# Designing a nanobody against the transcriptional activator of benzoate metabolism

The target is a bacterial protein, the transcriptional activator of benzoate metabolism.

Target sequence: MNISEFATRSGVSADTLRYYEKIGVLRQTARNASGHRVFDSRDLDWIAFVLRLKATAMPLADIRRYAELRAQGESTFGERRQMLETHVRYLEERIARDRDHLRNLHAKIAFYAQNDPA

Starting nanobody, numbered sequentially along the chain: QVQLQQSGGGLVQAGGSLRLSCAASGRLSDLFVVGWFRQAPGKEREFVGGINGIIGRTTYADSVRGRFTISRDDAKATVYLQMNSLKPEDTAVYYCATRLLRPADGLKPSEEIWGQGTQVTVSS

The two are predicted to dock like this:
């Protein structure tokens, strides 16, 4: 599929996809006989994984590093696993903090509900 | 195995409205883009619109932009296609389709999952 179809199928703008290619997050993009970029279903799976890392606040520099290691093949499985383990610990800590914030917001809502002069 | 069950559809007058539903047997958070496609008799299947389940972005084909709206209900694991200002040219079999998010980083292709299709007929 071309970049326009890939943008449609992934829900990621063509400008963002071109940027990811430029910085190496989308690597080794094939081209057809006309010189246009060609994407396949594995590229869809990869971009979905990248979006999940972004949605959980992995820094772009770390995503680039992950992509760089991925391009080296199976020899980097251990290092990629360690990167994800570190990210999981960060995410678990963030979830715990957000749960505390949520509890505080619920307490404030309950205070207003109990003390509403109406 | 995730399945997509479609509902809605039918016959409607031009200018009317219709809502299609696409219910997943699993969580919507396990799906990538949920897309709507249509195929009119004698034509190739075409993309109508989709919603990216990770970032929440909706995308529409130019032919339906401004008339169709995609929404989701996570509690019901359902994606909706609201079709307004329907035209006879919108007559087609409508399909929803998605990709299941896999834990692997794209080393093996994931399968596309398709709903069974539903007929929409817009009379003049």

All structures and outcomes here are computed predictions, not measurements.

## The CDR3 loop

Round 1 makes two substitutions in the binder's CDR3, L100D and G106S. In this model, the pair appears to leave the binder better at binding the target. Position 100 has no steady contact before or after, and Ser106 gives up the faint touches Gly106 made with target Arg42, Asp45, Trp46 and Arg70. Binder Arg99 also loses its salt bridge to target Asp45, and binder Asp105 its contacts with target Phe49 and Tyr66. These losses do not explain the gain, and neither substitution can take sole credit. Both are carried forward.

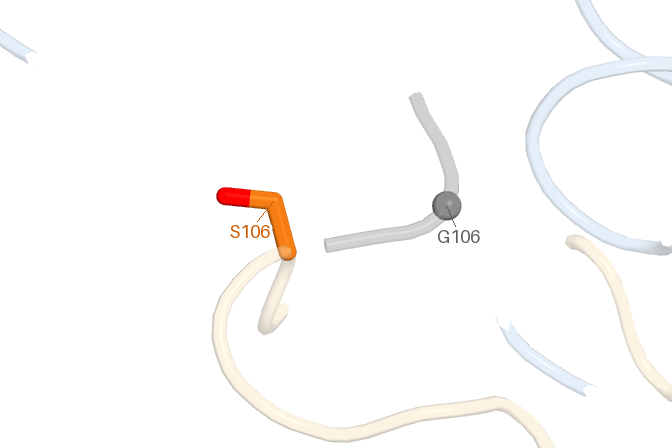
G106S, with the old binder laid onto the new pose, the old side chain gray and the new one orange; target residues, blue in these close-ups, are too distant to be drawn. Each close-up shows one of several predicted models, with close polar atoms joined by dashes; the text follows the consensus of the predictions, so the two can differ.

Round 2 combines R102N and E112Y. Owing to this pair, the predicted complex weakens sharply, and no reliable pose emerges. In the best design so far, binder Arg102 has no steady contact, while binder Glu112 forms a salt bridge with target Arg9. Removing that charge pair is a plausible cost, but this round cannot separate the substitutions. Both are discarded.

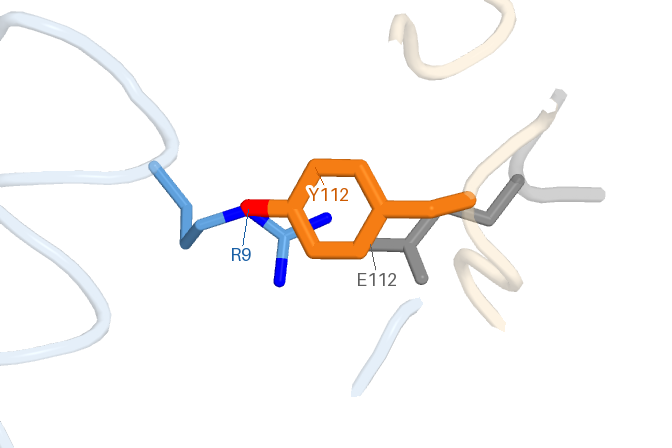
E112Y beside target Arg9, with the variant laid onto the earlier design's pose.

Round 3 tries E112Y alone, and modelled binding drops. Tyrosine can hydrogen-bond to target Arg9 but cannot balance its charge as glutamate does. New contacts from binder Phe47 to target Arg9, and from binder Thr59 to target Thr8, apparently fail to compensate, so Glu112 stays. The milder loss suggests that R102N added to the damage in round 2.

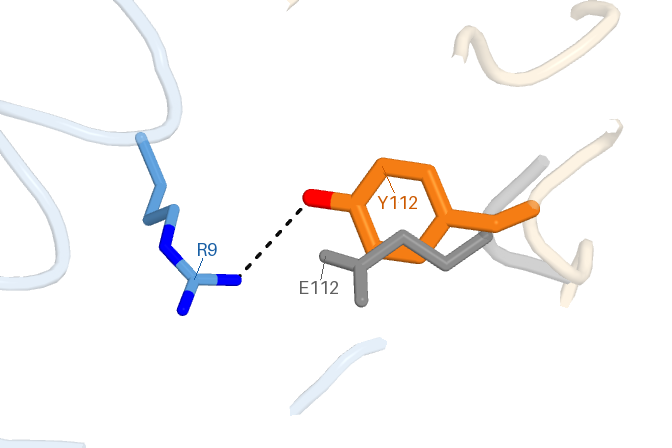
E112Y beside target Arg9.

For P103N in round 4, the predicted outcome against the best design so far is a wash. Neither proline nor asparagine at this CDR3 position touches the target steadily, which may be why the exchange matters little. Pro103 is retained.

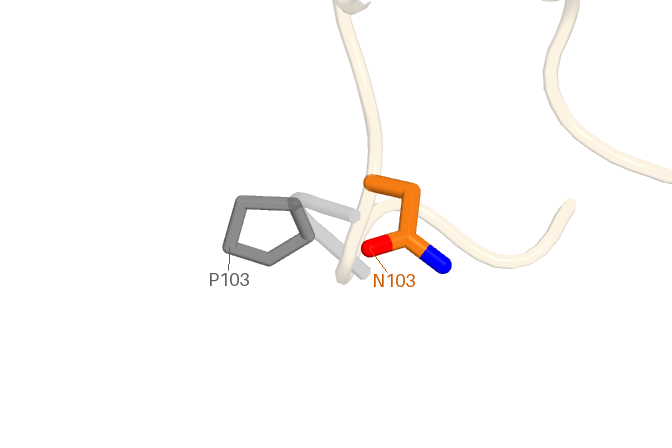
P103N, with no target residue close enough to be drawn.

## CDR2 and the surface near target Arg9

Round 5 introduces N52Q in CDR2. The model suggests a binder far worse at binding the target, with no dependable pose. Binder Asn52 hydrogen-bonds to the backbone of target Ser10. Glutamine offers the same amide one carbon farther out, and since a backbone partner has little freedom to adjust, the extra length probably spoils the geometry. Asn52 stays.

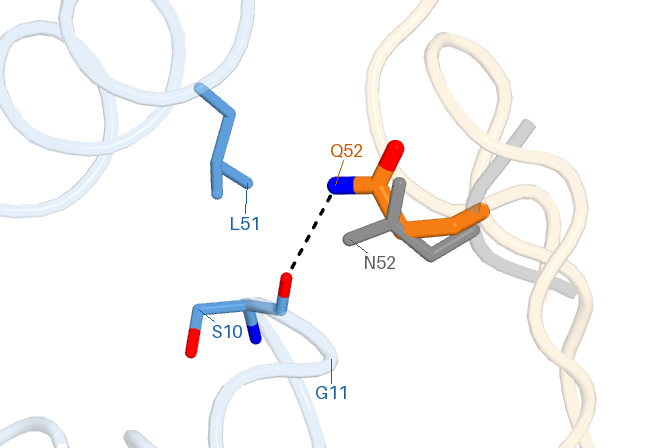
N52Q with target Ser10, Gly11 and Leu51.

Round 6 pairs P103N with E112Y, and the computed complex weakens as a result. Binder Asn103 makes no steady contact, and Tyr112 again trades the salt bridge with target Arg9 for a hydrogen bond. Binder Asp30 gains a salt bridge to target Arg52, but binder Phe32 and Ile55 slip off target Leu51. The separate tests point to E112Y as the likely cause. Neither substitution is kept.

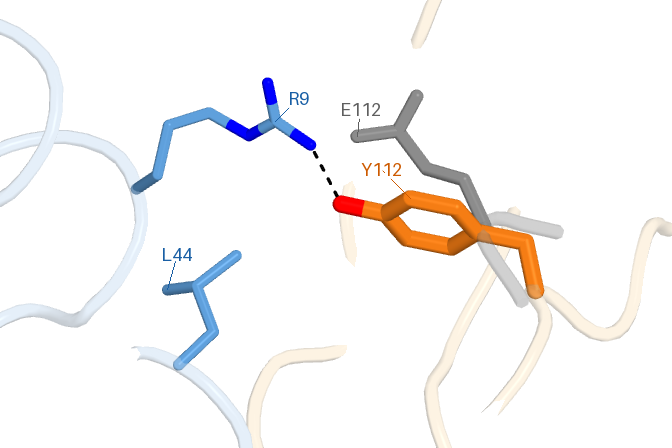
E112Y with target Arg9 and Leu44.

Round 7 tries R99E in CDR3; predicted binding falls steeply, and the binder cannot be placed with confidence. Binder Arg99 packs against target Ser41 and Leu44 but lies near the like charge of target Arg9, so reversing its charge might seem helpful. However, glutamate is shorter and would bring a negative charge near target Asp45. Lost packing and new repulsion could both contribute. Arg99 remains.

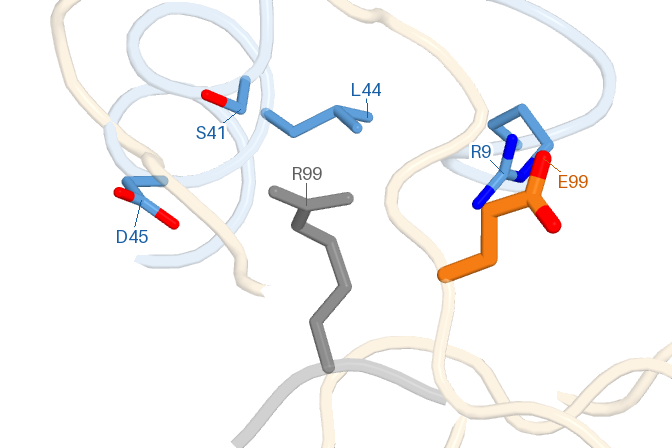
R99E with target Arg9, Ser41, Leu44 and Asp45, the variant laid onto the earlier design's pose.

## The helix bearing target Ala48, Leu51 and Arg52

Round 8 tests I54Y in CDR2, and the predicted result is a loss relative to the best design so far. Binder Ile54 rests on target Ala48, Leu51 and Arg52, whereas tyrosine keeps Ala48 and Leu51 but loses Arg52. A compact, branched side chain seems to fit this helix better than a long, flat ring. Although binder Arg99 regains its salt bridge to target Asp45, the substitution is dropped.

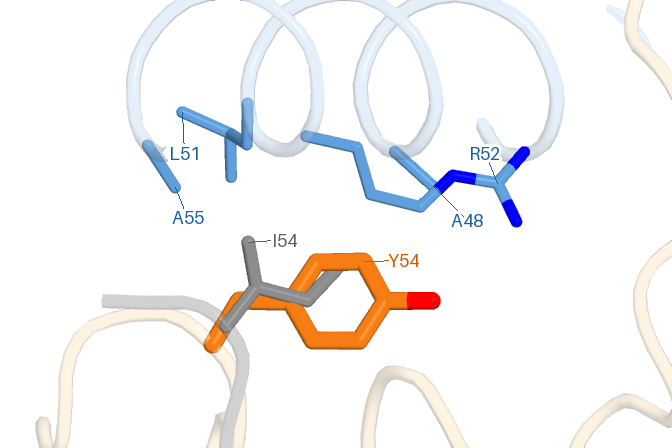
I54Y with target Ala48, Leu51, Arg52 and Ala55.

Round 9 makes the neighboring substitution I55M, which in this model appears to leave the binder worse at binding. Both side chains pack against target Leu51, so the contacts do not explain the difference. Flexible methionine may pay more to settle into place than isoleucine does. Ile55 is retained.

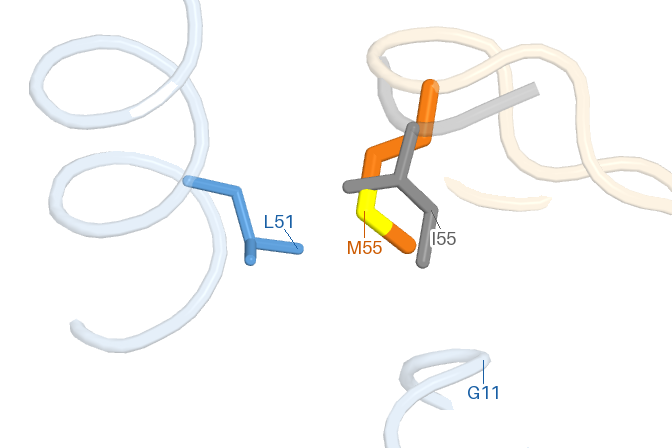
I55M with target Gly11 and Leu51.

Round 10 introduces L101D in CDR3. Owing to this substitution, the predicted complex weakens. Binder Leu101 packs on target Ala48 and Arg52. Aspartate stays against Arg52 and forms a salt bridge with it, but leaves Ala48. An exposed charge pair competes with water, and here it seems worth less than leucine's nonpolar fit. Leu101 stays.

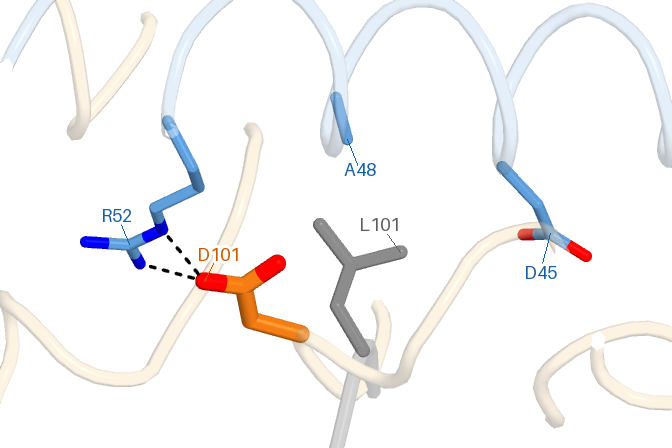
L101D with target Asp45, Ala48 and Arg52.

## CDR3 and CDR1

Round 11 tries S106P, and binding rises according to the model. Neither serine nor proline holds a steady target contact, and binder Ile54 even loses its packing on target Ala48, so the contacts offer no explanation. Proline restricts the backbone and may hold CDR3 in a shape suited to binding. Pro106 joins the best design so far.

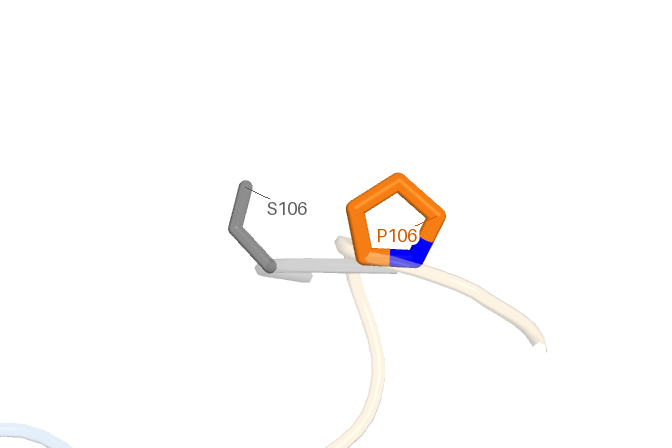
S106P, with no target residue close enough to be drawn.

For S29I with F32I, both in CDR1, the predicted outcome of round 12 is a large loss, with no trustworthy pose. Binder Ser29 hydrogen-bonds through its backbone to target Arg52, while the ring of binder Phe32 spans target Ser10, Leu44, Ile47, Ala48 and Leu51. Isoleucine is probably too small to cover that largely nonpolar patch, though the substitution at position 29 may also be responsible. Both are discarded.

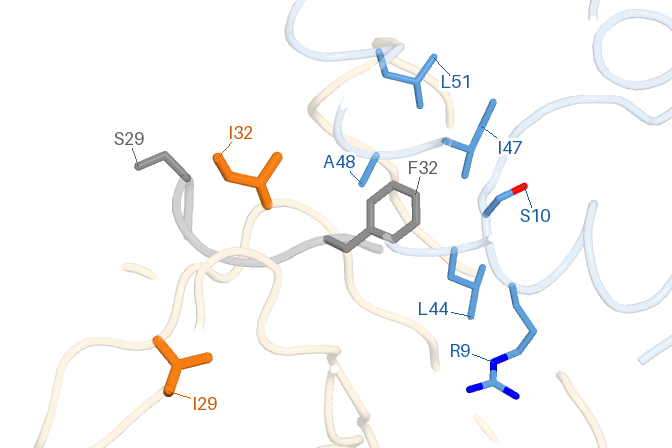
F32I and S29I with target Arg9, Ser10, Leu44, Ile47, Ala48 and Leu51, the variant laid onto the earlier design's pose.

Round 13 applies E112Y to the design carrying Pro106. In this model, the binder appears worse at binding the target. The salt bridge to target Arg9 once more becomes a hydrogen bond. Some contacts form elsewhere, but binder Ser29 releases target Arg52 and binder Phe32 leaves target Leu51. The preference for glutamate thus survives the change in CDR3, and Glu112 stays.

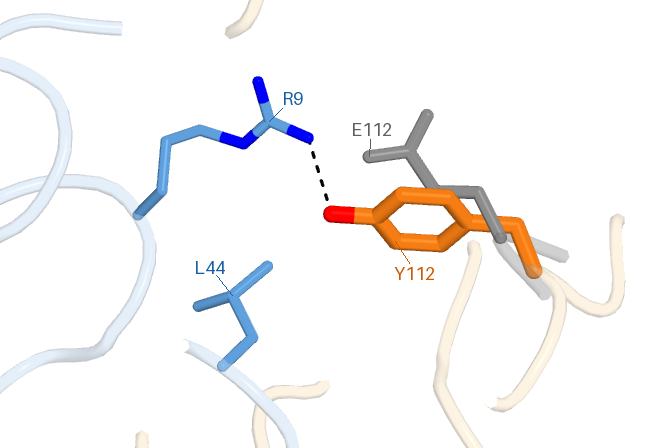
E112Y beside target Arg9 and Leu44.

Round 14 makes D100G, and with it the modelled complex weakens severely, leaving no reliable pose. Binder Asp100 has no steady target contact, so no lost contact accounts for this. Both leucine and aspartate at this position allowed a pose, which suggests that glycine makes CDR3 too flexible. Asp100 is kept.

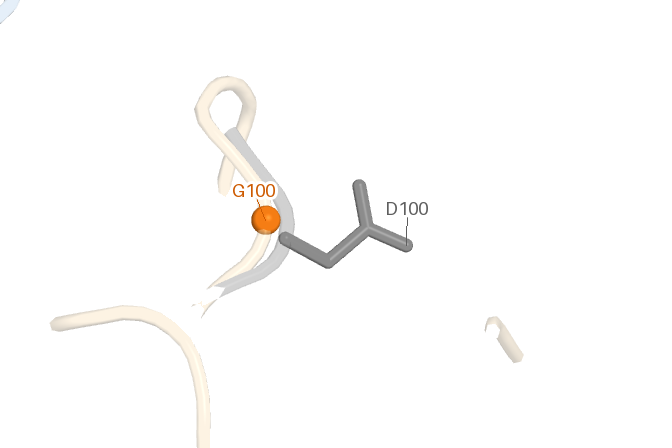
D100G, with the variant laid onto the earlier design's pose and no target residue close enough to be drawn.

## The loops around target Ser41 to Arg52

Round 15 tries G53L in CDR2, and predicted binding rises. Position 53 makes no steady contact with either residue, but neighboring Ile54 recovers its packing on target Ala48, and binder Pro109 gains contact with target Ser41. The effect is probably indirect: leucine may steady the loop that presents Ile54. Leu53 is carried forward.

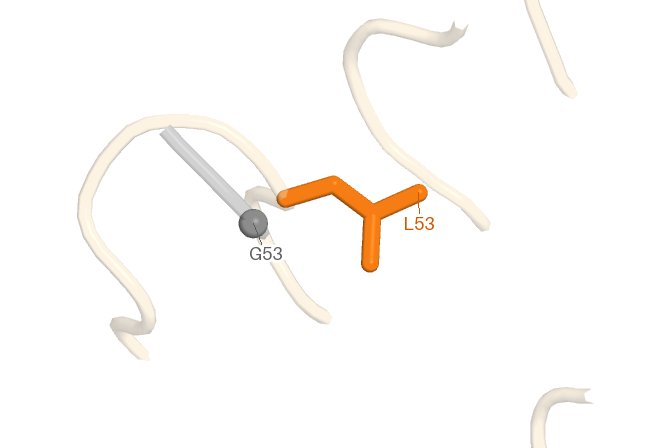
G53L, with no target residue close enough to be drawn.

Round 16 combines V33Y and P109L. Compared with the best design so far, the predicted outcome is a heavy loss. Binder Val33 packs on target Ser10, whereas Tyr33 packs against and hydrogen-bonds to target Arg9. Binder Pro109 rests on target Ser41 and Arg42, whereas Leu109 lies against Asp45. Binder Ser110 also loses its backbone hydrogen bond to target Asp45, and binder Leu101 leaves target Ala48. The bulkier pair seems to disturb the fit, and neither substitution is kept.

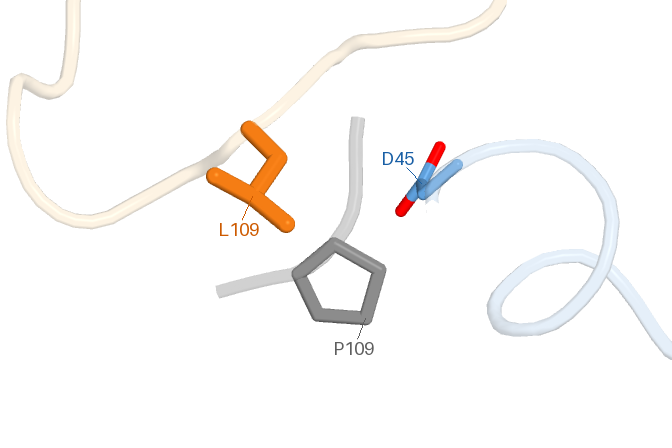
P109L beside target Asp45, with the old binder laid onto the new pose.

Round 17 pairs S29K with P109L, which the model suggests leaves the binder much worse at binding, without a credible pose. Lysine would put a positive charge near target Arg52, the partner of binder Ser29's backbone, and leucine removes the proline that sits on target Ser41 and Arg42. P109L is common to this loss and the previous one, making it a suspect, but it is not tested alone. Both substitutions are dropped.

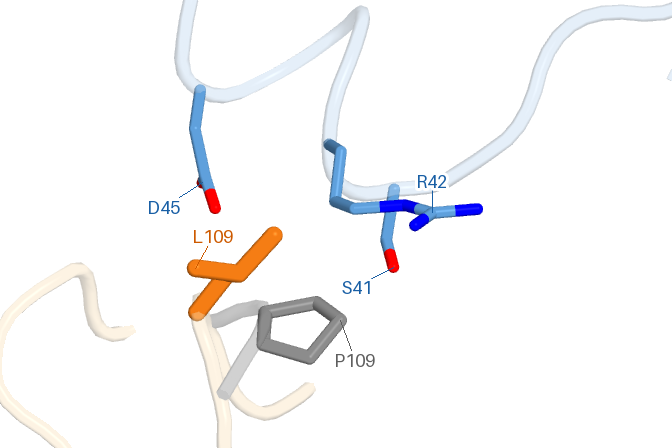
P109L with target Ser41, Arg42 and Asp45, the variant laid onto the earlier design's pose.

Round 18 introduces L101F, and owing to it the computed complex weakens. Phenylalanine keeps leucine's contacts with target Ala48 and Arg52 and extends to Asp45 and Phe49. Binder Leu31 gains a backbone hydrogen bond to target Arg52, but binder Pro109 leaves target Ser41. The larger ring may nudge CDR3 out of place. Together with L101D, this suggests that the site prefers a medium-sized nonpolar side chain. Leu101 stays.

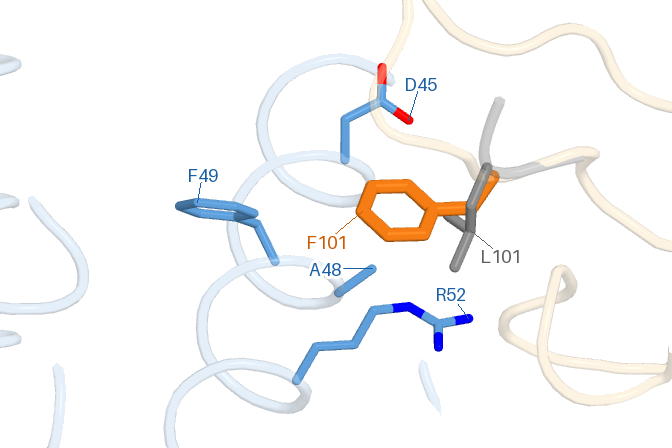
L101F with target Asp45, Ala48, Phe49 and Arg52.

## The interface as a whole

The best design overall comes from round 15 and differs from the start by G53L, L100D and G106P, the last reached through serine. Its predicted binding is far better than the starting design's, although the modelled interface is only moderately confident.

Final sequence: QVQLQQSGGGLVQAGGSLRLSCAASGRLSDLFVVGWFRQAPGKEREFVGGINLIIGRTTYADSVRGRFTISRDDAKATVYLQMNSLKPEDTAVYYCATRDLRPADPLKPSEEIWGQGTQVTVSS

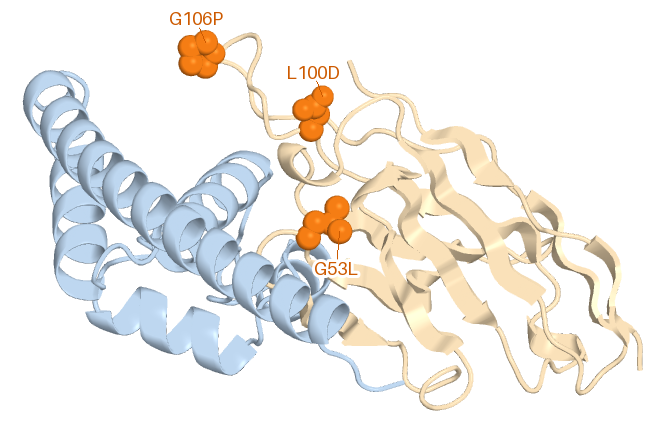
The whole final complex, with the target pale blue, the binder pale orange and the side chains that differ from the start shown as orange spheres.

The predictions favor close-fitting nonpolar side chains against the target helix running from Leu44 to Arg52. The binder supplies an aromatic ring at Phe32 and branched aliphatic groups at Ile54, Ile55 and Leu101. Around this core, the models favor a short amide, binder Asn52, for the backbone of target Ser10, and a negative charge, binder Glu112, for target Arg9. Binder Arg99 packs on target Leu44. Binder Pro109 on target Ser41 and Arg42, and the hydrogen bonds of binder Ser110 to target Asp45 and binder Arg57 to target Gly11, complete the rim, though none is tested in isolation.

The predictions disfavor aromatic rings at binder positions 54, 101 and 112, acidic residues at 99 and 101, methionine at 55 and glutamine at 52, even where a substitution adds contacts. They favor Leu53, Asp100 and Pro106 over glycine, although none steadily touches the target. The likely lesson is to preserve the contacting side chains and steady the loops that carry them.